# A nanobody interface with an immunity protein 30 domain

The target was the Immunity protein 30 domain-containing protein of *Lactococcus hodotermopsidis*.

Target sequence: MVSNMGKLLEEIKHSLENERDFNKTVNILKPLDEEVLREALICLAIDSQNMNYYFLILQLIQENETWTHHLTASRLLSVSLVSFEGAENIALNHLRRAIELDNDNVELKL

Starting nanobody, numbered sequentially along the chain: QVQLVESGGGLVQAGGSLTLSCVASGRTGGVAAMGWFRQAPGKEREFVAAIYIRSGTTNYADSVKGRFTISRDDAKNTVYLQMNSLKPEETAVYYCAARYTDTGPGNEELYPYWGQGTQVTVSS

Co-folded model of the target and the binder:
């Protein structure tokens, strides 16, 4: 039986990797709760090692810069895409930016 | 792609004990949390317990606290659910689940990977 997350992963993967439709994929991602978005991107990136999953979260940041999107970008690089050169430094920059956007959120300092 | 296989289910008398196992295989590197859910006949699936792999932190549903223990064998990619003092209302299919994140609510919707389930029947 395919889980609700599993169905979402298939939809995103198909849109990005098979149809090669970046804009459609961005539109699939926009309405997602951040925790769902984060799990989905991490899952897909770890399986594919495709940097386009990082570019997707960058596009979301460009359209609506939030501390939670920056945290997603940071975790995506540090968990899924850590083997790419520079990923650790870029992940740290995203984390610093997330902290700047949410000075009251002590959870980000962990 | 993570594959999960549960085992250890069966028939047990009320007040008895049972240990469930869940073996993870495939792309298990990066799995951050594993958990147990259950679904009784005619009811919605509900959270039972979770373990956070890096920290070893555990979380339990209120209904099972003090009676159930979740644990992990780091070397075997295996998670256990020790169930003590079982009650008839705990009759259900028990499912193992795994995810790559350890933040946010641990709702079932965050878990991309699920096992097929193992039946636990607690007789009165």
């Amino acid at each position: 039986m395919v889980s609700n997350m599993g169905k979402l992963l298939e939809e995103i993967k198909h849109s990005l990797e098979n149809e090669r439709d970046f804009n459609k994929t961005v539109n699939i991602l926009k309405p997602l709760d951040e925790e769902v978005l984060r799990e989905a991107l991490i899952c897909l990136a770890i399986d594919s090692q495709n940097m386009n999953y990082y570019f997707l979260i960058l596009q979301l940041i460009q359209e609506n810069e939030t501390w939670t999107h920056h945290l997603t970008a940071s975790r995506l690089l540090s968990v899924s895409l850590v083997s790419f050169e520079g990923a650790e430094n870029i992940a740290l920059n995203h984390l610093r930016r997330a902290i700047e956007l949410d000075n009251d959120n002590v959870e980000l300092k962990l | 792609q993570v594959q999960l296989v549960e085992s250890g289910g069966g028939l047990v008398q009320a007040g008895g004990s049972l240990t469930l196992s869940c073996v993870a295989s495939g792309r298990t590197g990066g799995v951050a949390a594993m958990g147990w859910f259950r679904q009784a006949p005619g009811k919605e699936r509900e959270f039972v317990a979770a373990i956070y792999i890096r920290s070893g932190t555990t979380n339990y549903a209120d209904s099972v606290k003090g009676r159930f223990t979740i644990s992990r064998d780091d070397a075997k990619n295996t998670v256990y659910l020790q169930m003590n003092s079982l009650k008839p209302e705990e009759t259900a299919v028990y499912y193992c689940a795994a995810r790559y994140t350890d933040t946010g609510p641990g709702n079932e919707e965050l878990y991309p990977y699920w096992g097929q389930g193992t039946q636990v029947t607690v007789s009165s």

All structures and binding outcomes described here were computed, and none was measured experimentally.

## CDR3 near target Arg75, Glu35 and Val36

Round 1 made the change D102G in the nanobody's CDR3, and predicted affinity fell. Asp102 had only grazed target Arg75, yet the glycine variant could not be placed reliably on the target. The change may have removed a useful charge attraction or made the loop too flexible.

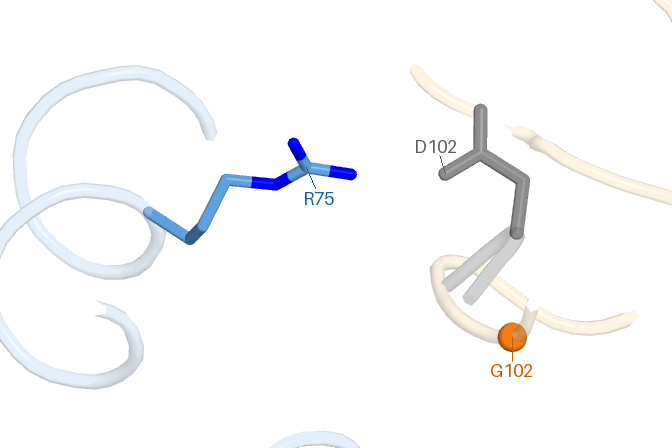
D102G near target Arg75, with the old side chain in gray, the new one in orange and target residues in blue. The close-ups each come from a single predicted structure, whose polar contacts are dashed; the text counts only contacts that most of the models share.

With E109V, in round 2, predicted affinity was essentially unchanged. Glu109 had lain near the like charge of target Asp33, whereas valine brushed target Met5 and Val36. Removing the apparent repulsion brought no clear benefit, and the starting sequence remained the working design.

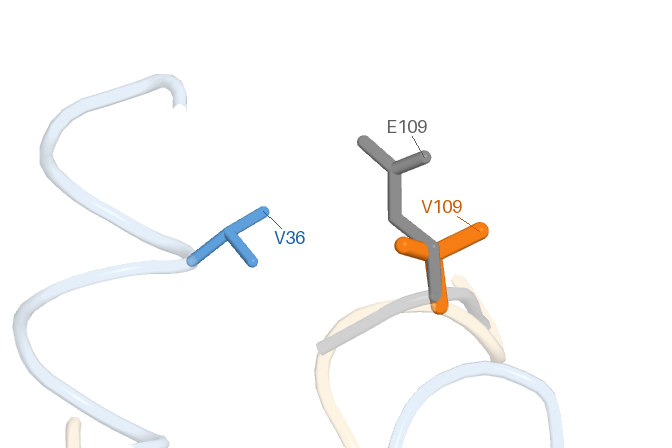
E109V beside target Val36.

Predicted affinity fell in round 3, which introduced L110K. Leu110 had rested against target Glu35 and Val36. Lysine might have been expected to pair with the glutamate, but no dependable complex emerged, so a complementary charge was evidently not enough.

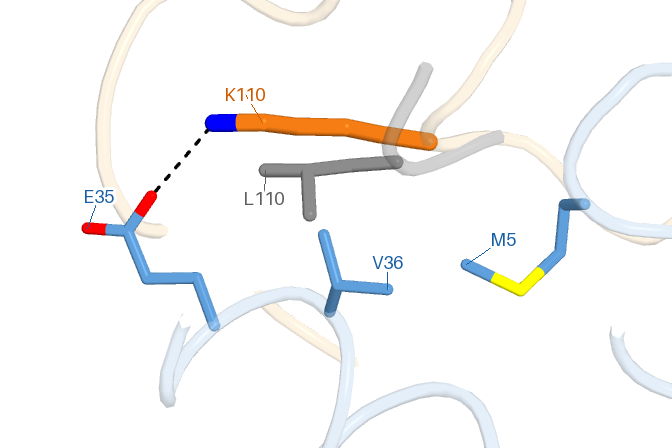
L110K with target Met5, Glu35 and Val36.

## The CDR3 base and the surface around target Glu39

Round 4 tested P112D, and predicted affinity fell sharply. Pro112 had nestled among target Met5, Glu39 and Cys43, while the aspartate variant had no well-defined binding position. A carboxylate was probably ill suited to a partly nonpolar site that already held an acid.

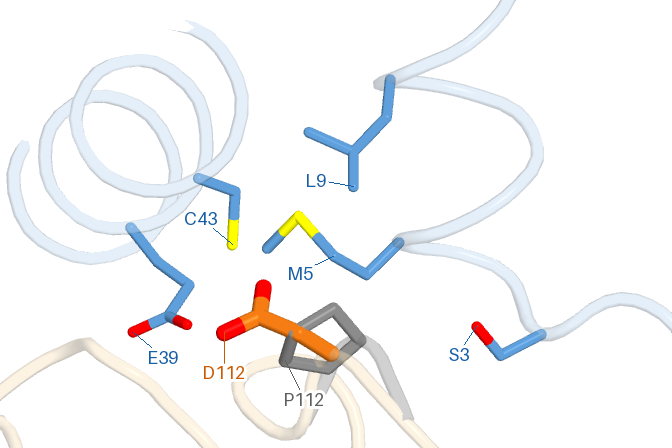
P112D laid onto the earlier design's pose, with target Ser3, Met5, Leu9, Glu39 and Cys43.

The pair R99L/Y111E, in round 5, also caused a steep fall in predicted affinity. Arg99 had made slight contact with target Glu39, and Tyr111 with target Ser3 and Met5. The variant could not be positioned with confidence. It had lost a positive charge and gained a negative one near an acidic surface, but the two effects could not be separated.

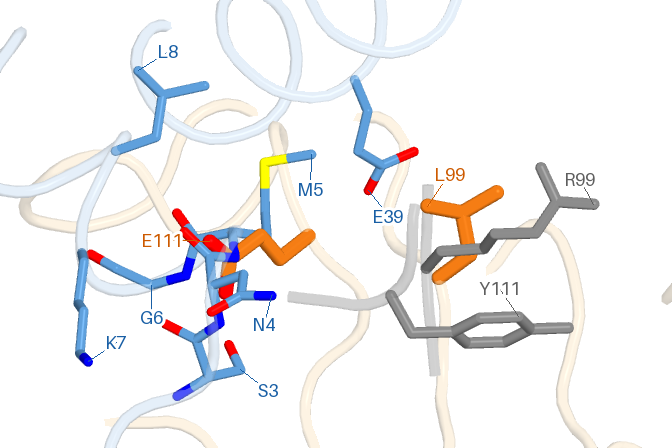
R99L/Y111E laid onto the earlier design's pose, with target Ser3 to Leu8 and Glu39.

Round 6 combined R99Q/T103I, and again predicted affinity fell a long way. Glutamine removed the charge near target Glu39, and isoleucine lacked the hydroxyl with which Thr103 could hydrogen-bond to target Arg38. Either loss could have contributed to the absence of a reliable pose.

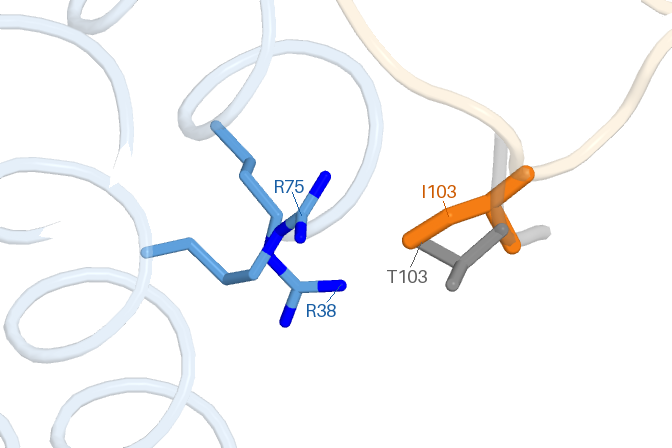
T103I with target Arg38 and Arg75.

R99N, made alone in round 7, lowered predicted affinity. The short, neutral amide left the binding position uncertain. Arg99 thus seemed to matter more than its light contact with target Glu39 implied, perhaps through electrostatic attraction or by supporting the loop.

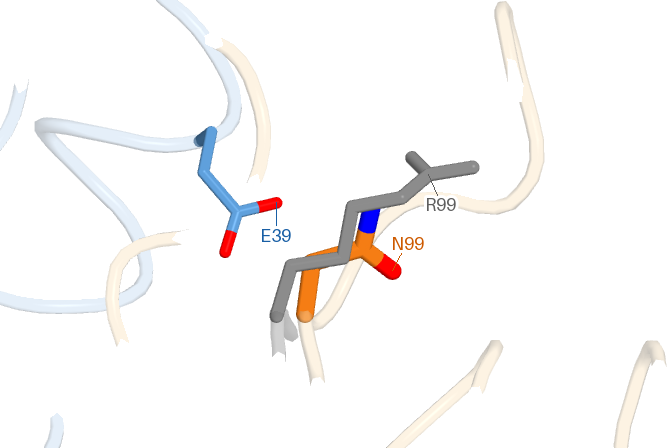
R99N near target Glu39.

In round 8, P112A left predicted affinity about level. Alanine made only light contacts with target Ser3, Met5, Leu9, Glu39 and Cys43, while the nanobody's Arg27 gained packing against target Ile46. The proline ring therefore appeared dispensable, although the change was not kept.

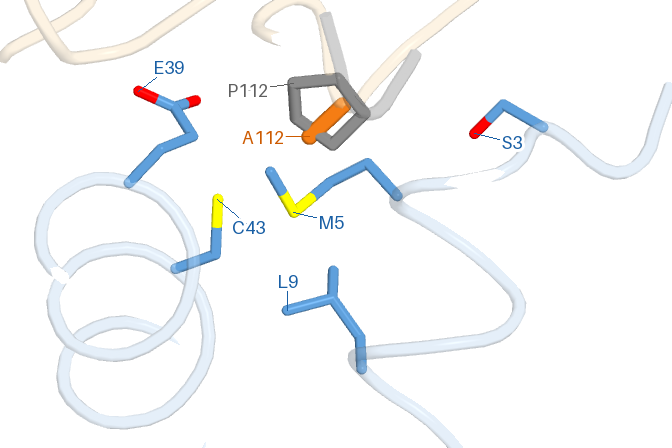
P112A among target Ser3, Met5, Leu9, Glu39 and Cys43.

A large fall in predicted affinity followed P112F in round 9. Where proline had fitted against target Met5, Glu39 and Cys43, phenylalanine yielded no credible complex. Together with the aspartate and alanine variants, this suggested a site with room only for a small, uncharged residue.

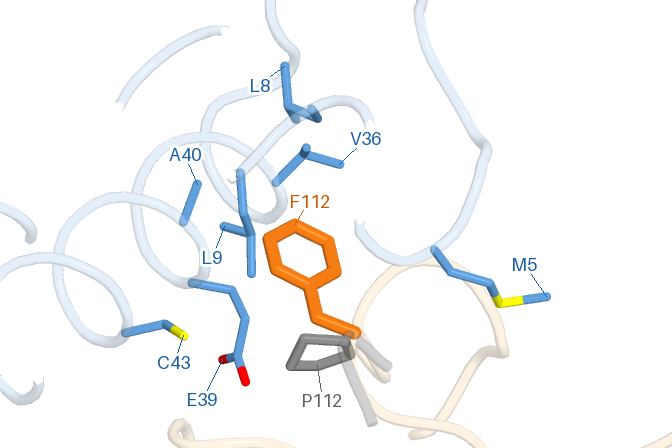
P112F with target Met5, Leu8, Leu9, Val36, Glu39, Ala40 and Cys43.

## CDR1 and CDR3 along target Ile46, Glu39 and Glu35

Round 10 introduced G30K in CDR1, and predicted affinity rose. Gly30 had made no consistent contact, whereas lysine lay against target Ile46 and Val79. Its long aliphatic stem probably covered these hydrophobic residues and so widened the interface. This variant became the working design.

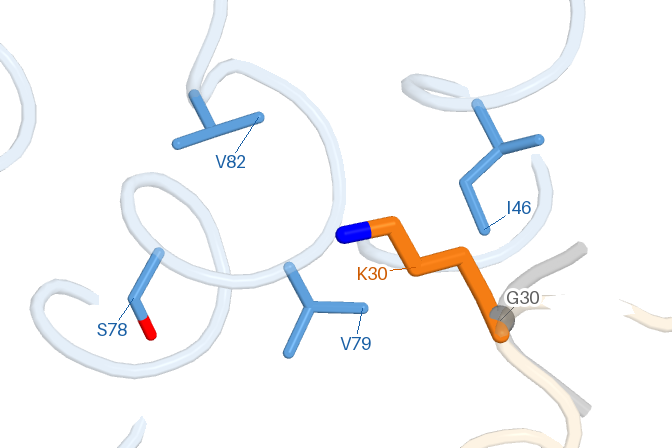
G30K with target Ile46, Ser78, Val79 and Val82.

When R99S was added in round 11, predicted affinity fell. Serine formed a hydrogen bond to target Glu39, which arginine had scarcely reached. However, the nanobody's Tyr100 lost its backbone hydrogen bond to that glutamate and its packing on target Ile42, and Thr101 lost its packing on target Arg38. One new bond apparently did not compensate for disturbing the neighboring residues, and Arg99 stayed.

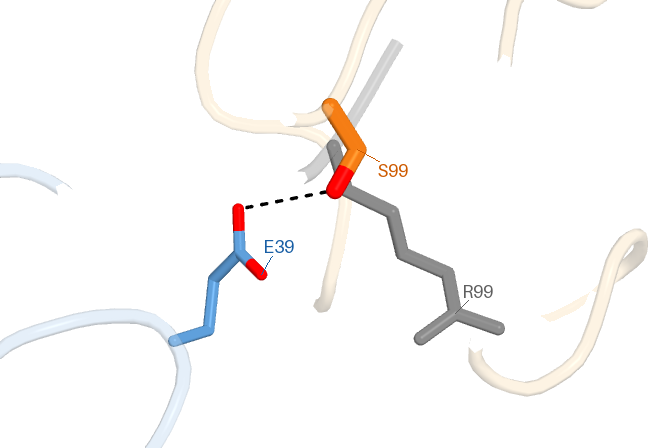
R99S beside target Glu39.

Round 12 tried L110E, which raised predicted affinity. Glutamate kept leucine's packing on target Glu35, lost that on Val36, and brought two negative charges close together. Meanwhile, the backbone of the nanobody's Gly104 gained a hydrogen bond to target Glu35. A small adjustment of the loop may have outweighed the repulsion, though the contacts did not fully explain the gain. Glu110 joined Lys30 in the working design.

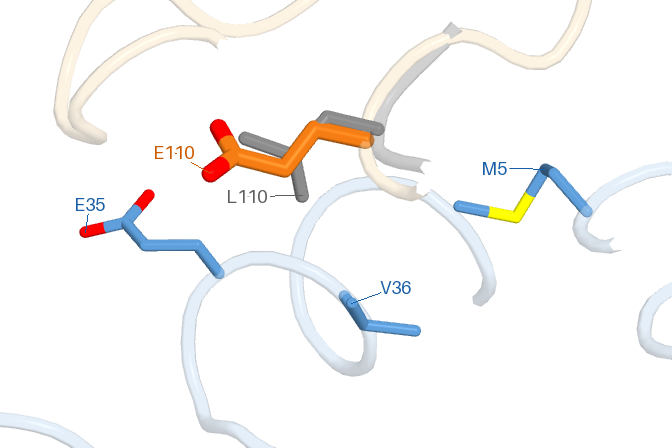
L110E with target Met5, Glu35 and Val36.

No clear shift in predicted affinity accompanied R27W/E109D in round 13. Arg27 had packed on target Ile46 and hydrogen-bonded to its backbone. Tryptophan made no lasting contact, and the nanobody's Lys30 also lost its packing on Ile46. Asp109 skimmed target Met5 and Val36, as Glu109 had in the working design, and also Asn4. Unless their effects cancelled, both positions were tolerant, and neither change was retained.

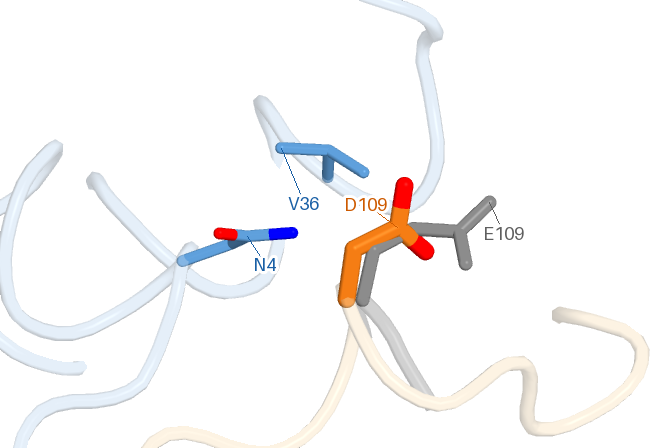
E109D near target Asn4 and Val36.

Round 14 made the conservative change E110D, and predicted affinity fell steeply. The shorter acid left target Glu35 to pack on target Met5 and hydrogen-bond to its backbone. The nanobody's Arg99 and Thr103 gained packing on target Glu39 and Glu35, respectively. However, the working design's salt bridge from Asp102 to target Arg75 disappeared, as did Lys30's packing on target Ile46 and its hydrogen bond to the Val79 backbone. Losing one methylene seemed to have shifted the whole binder.

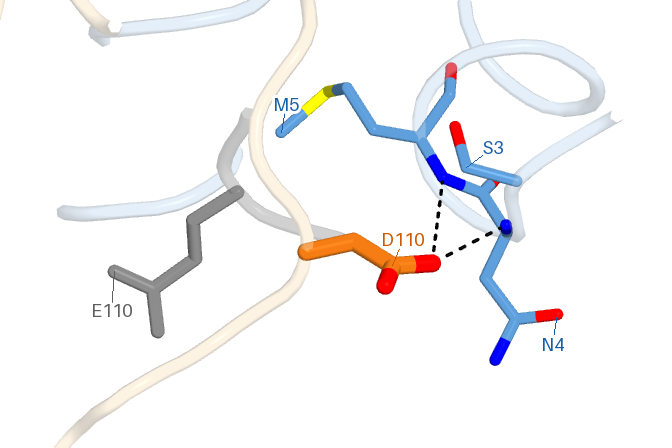
E110D with target Ser3, Asn4 and Met5, the old binder laid onto the new pose.

For E110N/Y113D, in round 15, the fall in predicted affinity was again large. Glu110 had lain against target Glu35 and Tyr113 against target Cys43, and no trustworthy pose remained. Asparagine shares aspartate's short reach, and Asp113 replaced an aromatic contact with a charge, so either change could have been responsible.

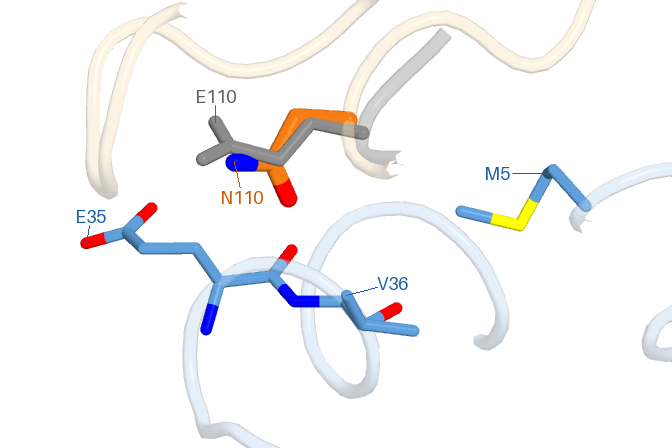
E110N laid onto the earlier design's pose, with target Met5, Glu35 and Val36.

Round 16 paired R27A/Y113M, and predicted affinity rose. Arg27's contacts with target Ile46 and Tyr113's with target Cys43 were lost, and neither replacement touched the target consistently. The contacts offered no explanation, and neither change could be credited alone. Both were carried forward.

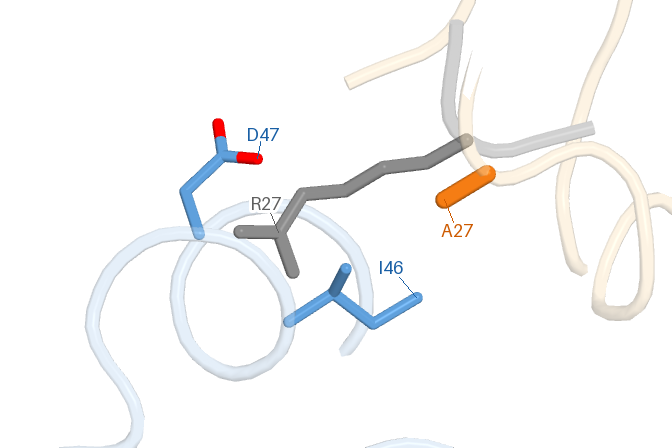
R27A near target Ile46 and Asp47.

## The complex as a whole

The best design carried R27A/G30K/L110E/Y113M. Its predicted affinity was far above that of the starting nanobody, and its interface was modelled with confidence.

Final sequence: QVQLVESGGGLVQAGGSLTLSCVASGATGKVAAMGWFRQAPGKEREFVAAIYIRSGTTNYADSVKGRFTISRDDAKNTVYLQMNSLKPEETAVYYCAARYTDTGPGNEEEYPMWGQGTQVTVSS

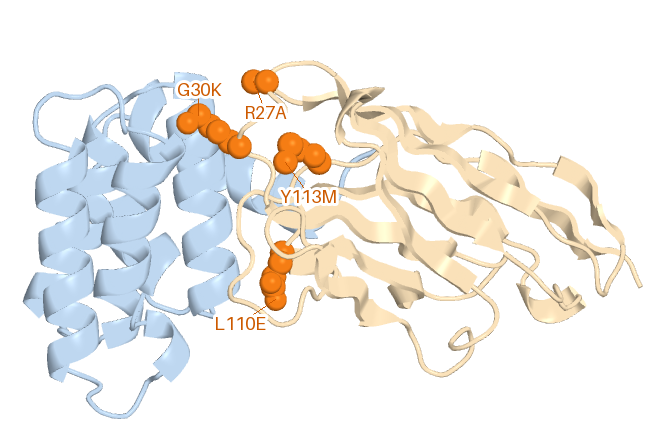
The final complex, with the target in pale blue, the nanobody in pale orange and side chains that differ from the start as orange spheres.

## What the target wants from a binder

The predictions favored a CDR3 that matched both the nonpolar and charged parts of the target's helical face. The aromatic Tyr100 covered target Ile42, Cys43 and Ile46, while its backbone and the small, polar Thr101 hydrogen-bonded to target Glu39. An acid at 102 paired with target Arg75, Thr103 bonded to target Glu35 and Arg38, and the Gly104 backbone bonded to Glu35. Framework residues Arg45, Tyr95 and Trp114 packed on target Met1. Of these positions, only 102 was changed alone, so the others' roles rested mainly on the modelled structure.

Around this core, the predictions favored lysine at nanobody position 30, reaching target Ile46 and Val79, along with arginine at 99, glutamate at 110 and a small, uncharged residue at 112. Position 109 was permissive, and the original contacts at 27 and 113 were dispensable. The predictions argued against glycine at 102, short neutral residues at 99, lysine or aspartate at 110, and an acid or bulky ring at 112. They also argued against gaining a local hydrogen bond at the cost of established contacts elsewhere.